Q: The target is a bacterial DinB-like domain-containing protein.

Target sequence: MATTTGAQLAHGIRQDIQELKKVCAGLDESIASSAPAGRWSPKEILSHLLGPEGSRLLPILTVFLDQDTPRIDIEAENPFFSENRARMSFAQLISEVEREYGRMAEFAAGLSREQLDRKARIPMLKDTPFGEYPTLEVWIGLLGGSEQSHLHFHTGQMREIMGELGVPPR

Starting minibinder sequence: DDDDPDDDLPPDLHLAVLTLRYLRRLGRRYREEGGSERERRRLRRMVRRWIRRSERLLEYAEERGQRHSAERVRRIIRQLRAILQ

Computed backbone of the complex, before any changes:
Amino acid sequence: MATTTGAQLAHGIRQDIQELKKVCAGLDESIASSAPAGRWSPKEILSHLLGPEGSRLLPILTVFLDQDTPRIDIEAENPFFSENRARMSFAQLISEVEREYGRMAEFAAGLSREQLDRKARIPMLKDTPFGEYPTLEVWIGLLGGSEQSHLHFHTGQMREIMGELGVPPR
Amino acid sequence: DDDDPDDDLPPDLHLAVLTLRYLRRLGRRYREEGGSERERRRLRRMVRRWIRRSERLLEYAEERGQRHSAERVRRIIRQLRAILQ
């Protein structure tokens, strides 16, 4: 069982960011705003990756370091697609995702083994393969870099949605 | 409260899909390579709990008229139930 370094976590997130950007490249704005029946639009997928309006992704990671086994309640069940995000272009949303996940990659790169081993209680993860008390290492891997990551999953969703809208993904 | 069109958007299925894939791999491994009785019982408990969580997701989707999401959740539930066979 090889352990993962902070640098390896950062590299994985950055690779996932690049893959998402590749899939999204050149998508027409009107198509990016369109949604198949009962599905999310490409813009809503990016908005979901950013999380609730006004919240920042990096502080969640720092809470693992600032407290002993803090409780972290995650909202993950909708796109969080605000009026502000609807007015942003698809390219602007891509840039925001790249910036936020890039900050998390940079943060991850500087983490020691001891920091990566710190845990939080995340009730949303109960009965998942990750468990209710993930380490920071596990949590970061869920954001990006692993085959099961949030970025990887939603990049796949983006491909599927674009196909349903008649656009072959890159 | 104001009617917000965004309230009708479909739910995110990421964890459900991820967990379904995991539980199916585990079930396949136990069938092909053997698993202890304790391991098989644990798998069945996890599957049954995720069926219940998925049924709540289905209820949510149906209440909001999200027909495509509801069909995807029904597929997930069918595949989870198949693990128990």
């Amino acid at each position: 069982m090889a352990t993962t370094t902070g640098a390896q976590l950062a590299h994985g997130i950055r690779q996932d960011i690049q893959e998402l950007k590749k899939v999204c490249a050149g998508l027409d704005e009107s198509i990016a705003s369109s949604a198949p029946a009962g599905r999310w639009s490409p813009k809503e997928i990016l908005s979901h990756l950013l999380g609730p309006e006004g919240s920042r992704l990096l502080p969640i990671l720092t809470v693992f370091l600032d407290q002993d086994t803090p409780r972290i309640d995650i909202e993950a069940e909708n796109p969080f697609f605000s009026e502000n995000r609807a007015r942003m272009s698809f390219a602007q949303l891509i840039s925001e995702v790249e910036r936020e996940y890039g900050r998390m990659a940079e943060f991850a790169a500087g983490l020691s083994r001891e920091q990566l081993d710190r845990k939080a209680r995340i009730p949303m993860l109960k009965d998942t393969p990750f468990g209710e008390y993930p380490t920071l290492e596990v949590w970061i891997g869920l954001l990006g870099g692993s085959e099961q990551s949030h970025l990887h999953f939603h990049t796949g969703q983006m491909r599927e949605i674009m196909g349903e809208l008649g656009v072959p993904p890159r | 409260d104001d009617d917000d069109p965004d309230d009708d958007l479909p739910p995110d299925l990421h964890l459900a899909v991820l967990t379904l894939r995991y539980l199916r791999r585990l079930g396949r491994r136990y069938r092909e390579e053997g698993g202890s009785e304790r391991e098989r019982r644990r798998l069945r408990r996890m599957v049954r709990r995720w069926i219940r969580r998925s049924e709540r997701l289905l209820e949510y989707a149906e209440e909001r008229g999200q027909r495509h999401s509801a069909e995807r959740v029904r597929r997930i539930i069918r595949q989870l139930r198949a693990i128990l066979q």

A: All structures and binding changes discussed here are computed predictions, not laboratory measurements.

Q: Does the binder attach to the target better after L15N?

A: No, it is predicted to attach less well. Binder Leu15, in helix 1, rests against target Met124 and Leu125, and the mutant has no reliable pose. A polar amide probably suits this greasy patch poorly. The starting design remains the parent, which is replaced only when a mutant outranks it.

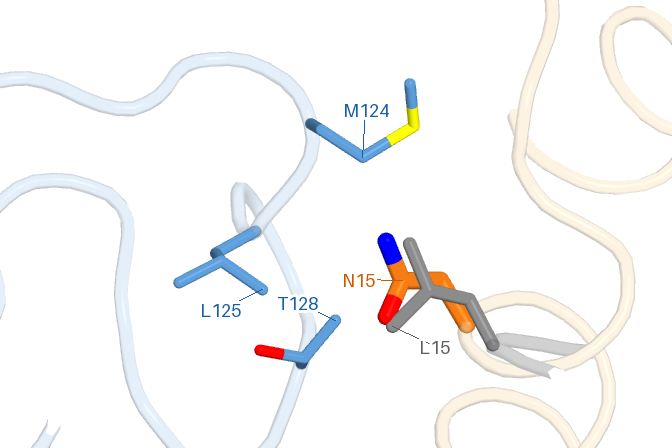
L15N near target Met124, Leu125 and Thr128, with the old side chain gray, the new one orange and target residues blue. Each close-up shows one of several predicted models, with close polar atoms joined by dashes; the discussion ignores those that don't recur across predictions.

Q: Does V17R+R49V weaken the interaction?

A: Yes, the modelled interaction weakens, and the binder's placement becomes uncertain. In the parent, Val17 touches target Phe153, while Arg49 in helix 2 forms a salt bridge with target Asp127. Either burdening a nonpolar contact with charge or removing the salt bridge could be responsible.

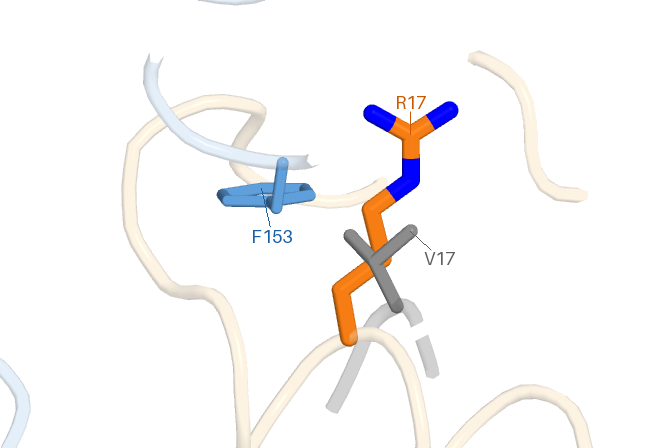
V17R beside target Phe153.

Q: Does V17R+T19D improve complementarity at the interface?

A: No, predicted binding worsens, with no dependable pose. Binder Val17 again gives way to arginine, and Thr19, which grazes target Asp127, Thr128 and Pro129, becomes acidic. Repulsion from Asp127 is plausible, but the two effects cannot be separated.

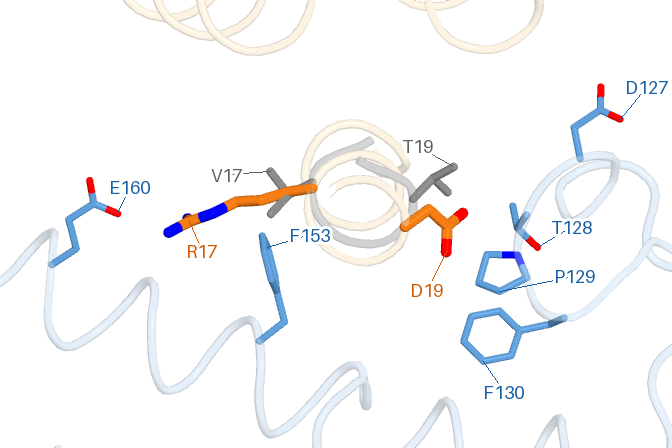
V17R+T19D laid onto the parent's pose, with target Asp127, Thr128, Pro129 and Phe153.

Q: Does D12E+R49K make the binder attach better?

A: No, it is expected to attach less well. Binder loop residue Asp12 lies against target Trp40, His48 and Glu77, hydrogen-bonding to His48, and binder Arg49 pairs with target Asp127. Both charges survive, yet the mutant cannot be placed confidently, so side-chain length or shape may matter.

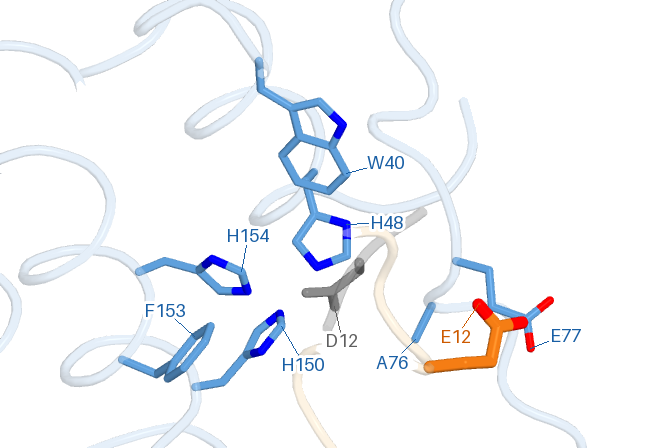
D12E laid onto the parent's pose, with target Trp40, His48 and Glu77.

Q: Does T19F loosen the interaction?

A: Yes, the computed interaction weakens. Binder Thr19 only skims the target loop from Asp127 to Pro129, and phenylalanine leaves the pose unresolved. There may be too little room for a ring.

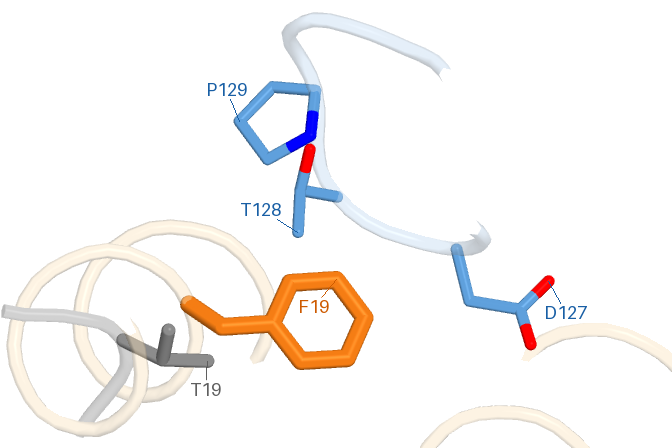
T19F beside target Asp127, Thr128 and Pro129.

Q: Does R49Y improve the fit?

A: No, modelled binding worsens, and no trustworthy pose emerges. Tyrosine cannot reproduce the salt bridge from binder Arg49 to target Asp127, which suggests that this pairing helps hold the parent in place.

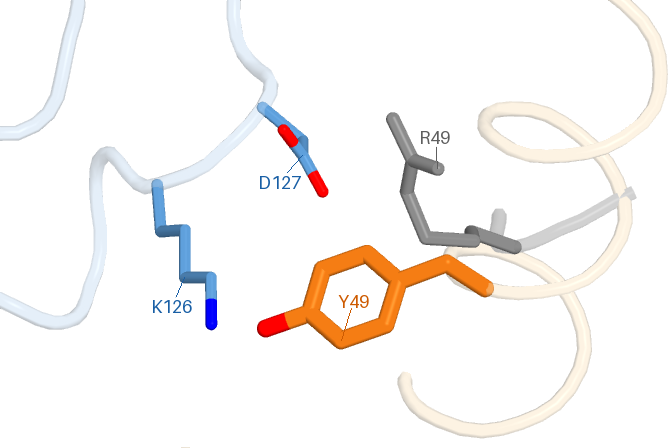
R49Y near target Lys126 and Asp127.

Q: Is attachment better after A61L?

A: Yes, it is predicted to be far better, and this mutant becomes the parent. Binder Ala61 in helix 2 has no lasting target contact, whereas leucine reaches target Glu77, perhaps filling a gap. The pose also shifts: binder Asp6 gains a salt bridge with target Arg71, binder Pro10 moves from target Arg39 to Ala76, and binder Leu9 leaves target Glu44 and Pro79. Binder Asp12 now sits near the like charge of target Glu77.

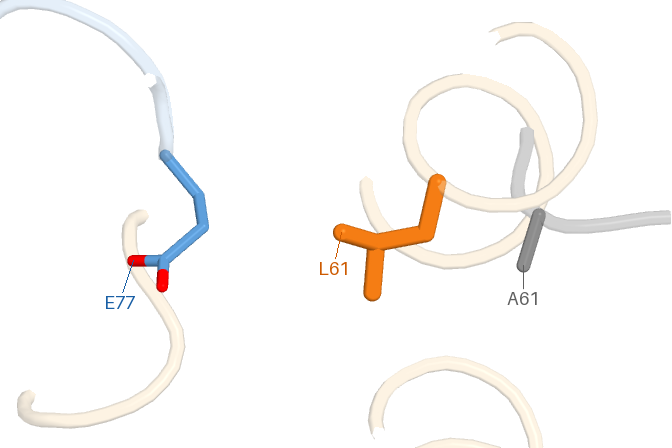
A61L beside target Glu77.

Q: Does L9M+D12E+L57Y+H68N weaken the interaction?

A: Yes, the predicted interaction weakens greatly. Binder Met9 meets target Asp73, binder Tyr57 hydrogen-bonds to target Glu77, and binder Glu12 bonds to target His48 while staying near Glu77's negative charge. Binder Asn68 holds target Arg39 but lacks histidine's backbone bond to target Gly38, and binder Val17 loses target Phe153. The new polar contacts apparently fail to offset the losses.

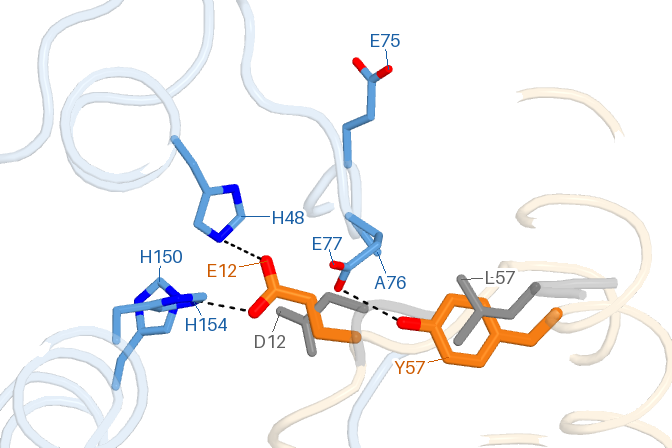
D12E+L57Y with target His48, Ala76 and Glu77.

Q: Does P10I+D12S improve complementarity?

A: Yes, computed binding improves, making this the parent. Binder Ile10 touches target Ala76 as proline did, while binder Ser12 just brushes target Glu77 without repelling it. Binder Leu9 and Trp50 also settle against target Met124. Relief of charge repulsion is a reasonable explanation, though neither mutation appears alone.

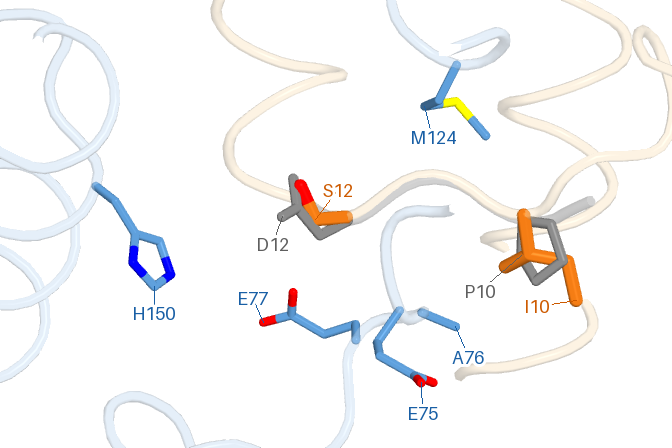
P10I+D12S with target Ala76, Glu77 and Met124.

Q: Does the binder hold on better with T19Y+Y60A?

A: No, it is predicted to hold far less well. Binder Tyr19 lies along target Asp127 to Pro129 and bonds to the Asp127 backbone. Alanine, however, gives up binder Tyr60's packing against target Ala76 and Glu77 and its hydrogen bonds to Glu77 and Asn78. That loss, the added bulk at binder position 19, or both may be to blame.

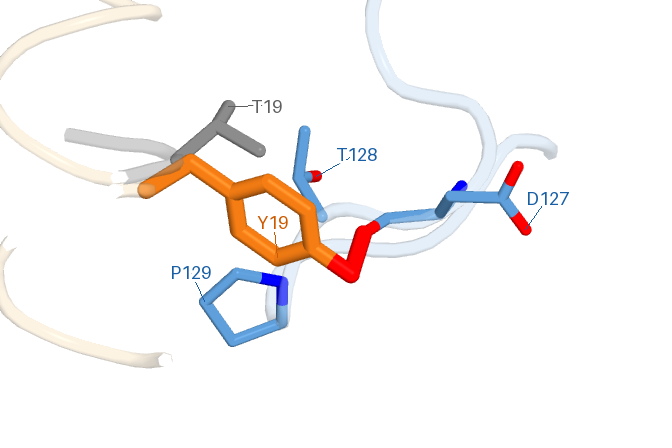
T19Y beside target Asp127, Thr128 and Pro129.

Q: Does Y60N weaken the interaction?

A: Yes, it weakens in the prediction. Binder Asn60 hardly reaches target Glu77, and binder Ile10 and Trp50 lose target Ala76 and Met124, respectively, despite some new packing elsewhere. Asparagine can form hydrogen bonds, but probably lacks the reach and broad surface of tyrosine.

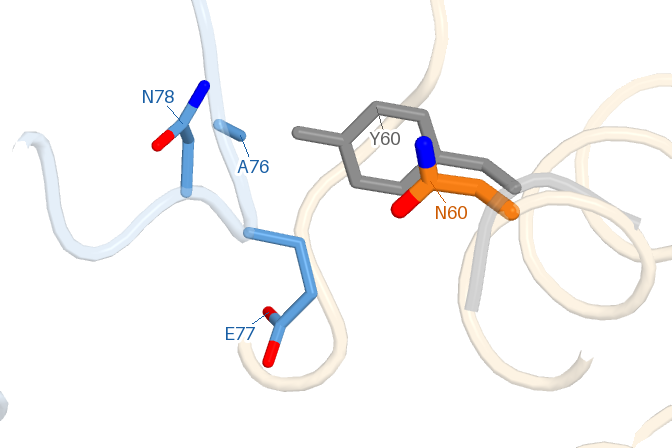
Y60N near target Ala76, Glu77 and Asn78.

Q: Does L13K+L15F+R53F+H68I give a better-matched interface?

A: No, expected binding is much worse. Binder Lys13 loses leucine's contact with target Phe153, and binder Phe15 trades target Met124 for Ile74 and Leu142. Binder Phe53 cannot donate arginine's hydrogen bonds to the target backbone at Pro123 and Met124, while binder Ile68 touches target Arg39 without bonding to it. Any of these could contribute.

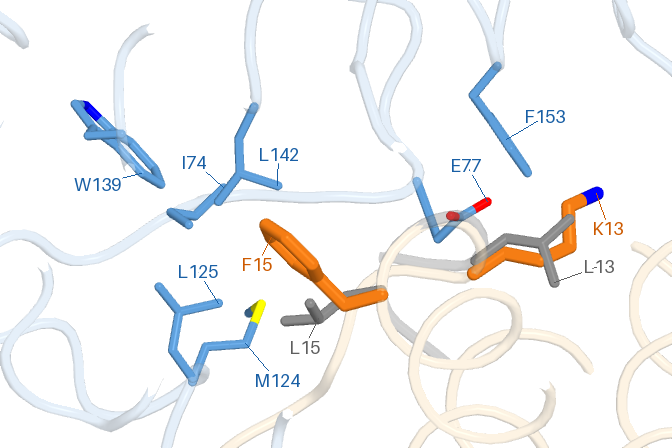
L13K+L15F with target Ile74, Met124, Leu125, Leu142 and Phe153.

Q: Does the binder attach better after L13V+L18Y+R53D+H68E?

A: No, modelled attachment is far poorer. Binder Val13 no longer meets target Phe153, although binder Tyr18 keeps leucine's partners and adds target Pro129. Binder Asp53 loses arginine's backbone bonds and approaches target Asp127. Binder Glu68 forms a salt bridge with target Arg39 but also neighbours target Glu160. Repulsion between acids may compound the lost contacts.

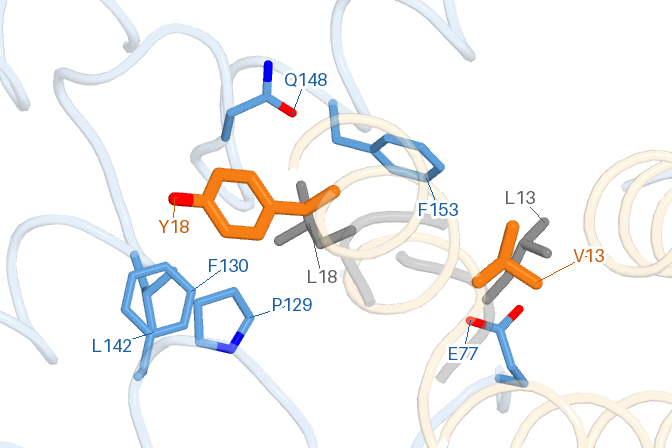
L13V+L18Y with target Glu77, Pro129, Phe130 and Phe153.

Q: Does L15F+L18F+Y22F+L61I weaken the interaction?

A: Yes, the computed interaction weakens sharply. Binder Phe15, Phe18 and Phe22 retain their predecessors' partners, so their contacts do not explain the drop. Binder Ile61, though, scarcely touches target Glu77, and binder Tyr60 loses target Ala76. All the new side chains are hydrophobic, so shape may be the issue, including isoleucine's branching near the backbone.

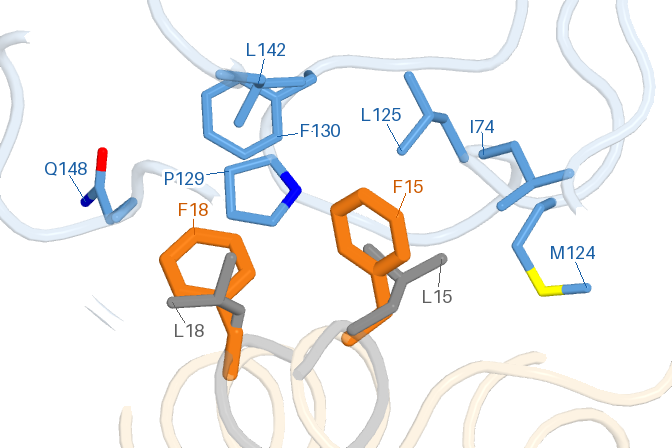
L15F+L18F with target Ile74, Met124, Leu125, Pro129 and Phe130.

Q: Does I10P+V17I+E33R+R67S improve complementarity?

A: Yes, predicted binding improves, and this becomes the parent. Binder Ile17 keeps target Phe153 with a larger nonpolar side chain, and binder Leu15 gains target Phe130, though binder His14 loses target His150. The binder's restored Pro10 only grazes the target, its Arg33 makes no steady contact, and its Ser67 preserves a backbone bond to target Gly38. Better packing along helix 1 is possible, but no single mutation can be credited.

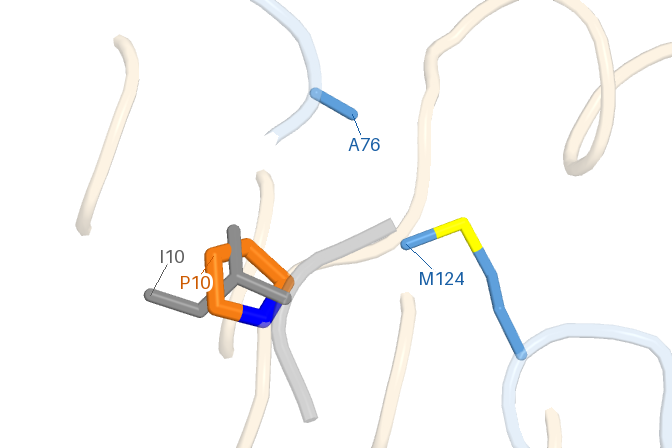
I10P near target Ala76 and Met124.

Q: Does G65S help the binder attach?

A: No, it is expected to attach about as before, so the parent stays. Glycine and serine in this binder loop both lie at the fringe of target Gly38, and the hydroxyl seems to add little.

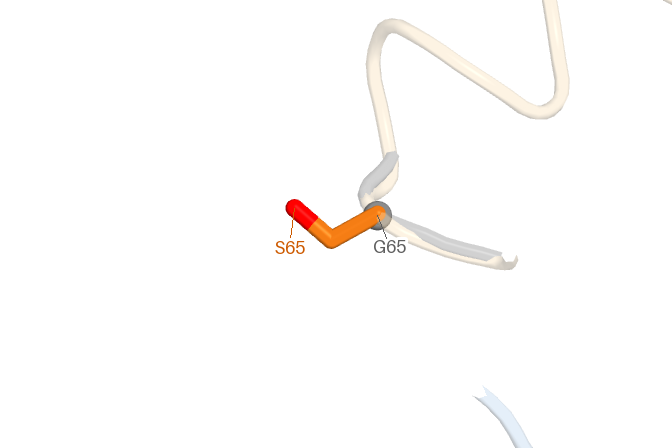
G65S, with no target residue close enough to draw.

Q: Does L13H+T19R+M46R+Q66T weaken the interaction?

A: Yes, the modelled interaction is far weaker. Binder Arg19 bonds to the target backbone at Met124 and Lys126, and binder Arg46 adds a salt bridge to target Asp127, but binder Arg49 loses its packing there. Binder His13 gives up target Phe153, and binder Thr66 lacks glutamine's hydrogen bond to target Trp40. These losses, perhaps with crowding among the arginines, seem to outweigh the gains.

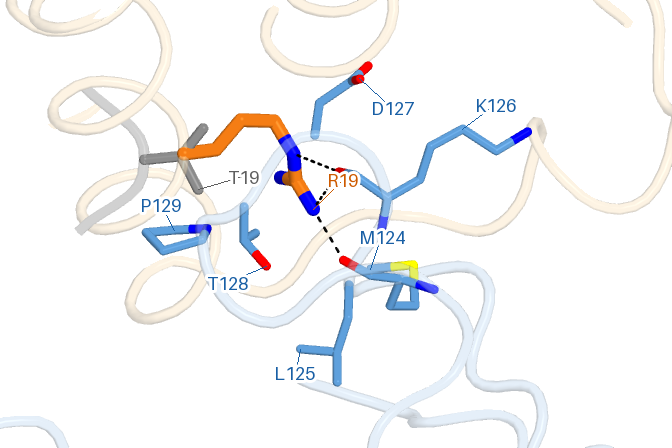
T19R beside target Met124, Lys126, Asp127 and Thr128.

Q: Does H14Q improve the fit?

A: No, predicted binding worsens. Binder His14 nestles against target Gln148, Ser149 and Phe153 and bonds to the Gln148 backbone. Glutamine adds a backbone bond to Ser149 but packs only against Phe153, suggesting that the ring's fit is worth more than the extra bond.

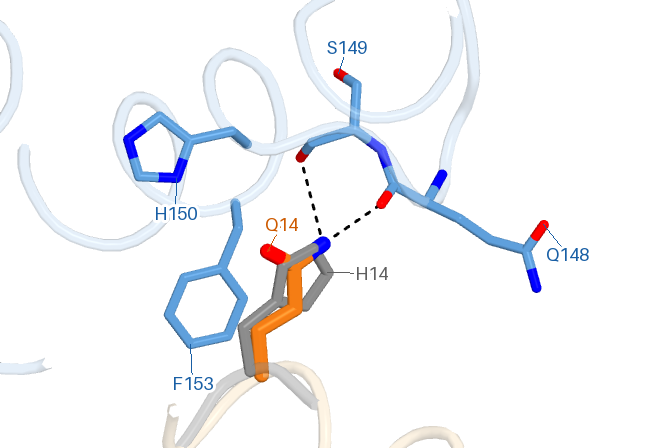
H14Q with target Gln148, Ser149, His150 and Phe153.

Q: Which design ranks best overall?

A: The one carrying D12S+V17I+E33R+A61L+R67S relative to the start. It is predicted to bind far better than the starting design, with a confidently modelled interface.

Its sequence: DDDDPDDDLPPSLHLAILTLRYLRRLGRRYRERGGSERERRRLRRMVRRWIRRSERLLEYLEERGQSHSAERVRRIIRQLRAILQ

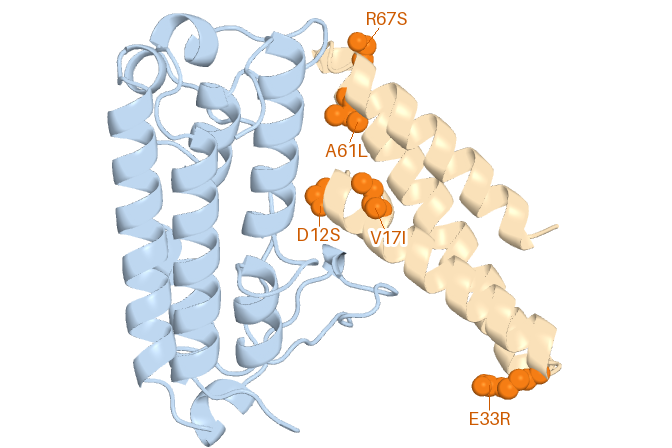
The whole final complex, with the target pale blue, the binder pale orange and side chains that differ from the start as orange spheres.

Q: What does this target want from a binder?

A: The predictions favor aliphatic side chains on binder helix 1: Leu13 and Ile17 against target Phe153, Leu15 against target Met124, Leu125 and Phe130, and Leu18 against target Phe130 and Gln148. Beside them, binder His14 fits target Gln148 and Ser149, and binder Tyr22 covers target Thr128 and Pro129.

On helix 2, they favor side chains that reach target Glu77: binder Leu61, the clearest single gain, and Tyr60. They also favor binder Arg49 pairing with target Asp127, and binder Arg53 bonding to the target backbone at Pro123 and Met124. At the edges, binder Asp4 and Asp6 meet basic target residues, while binder Gln66, Ser67 and His68 hydrogen-bond to target Trp40, Gly38 and Arg39, respectively. A small neutral residue appears to suit binder position 12.

The predictions argue against asparagine at binder positions 15 or 60, bulk at 19, and replacing His14 or Arg49. Less certainly, since the evidence comes from combined mutations, they disfavor charge at binder positions 13 or 17, aromatic rings at 15 or 18, and acids facing target Glu77 or Asp127.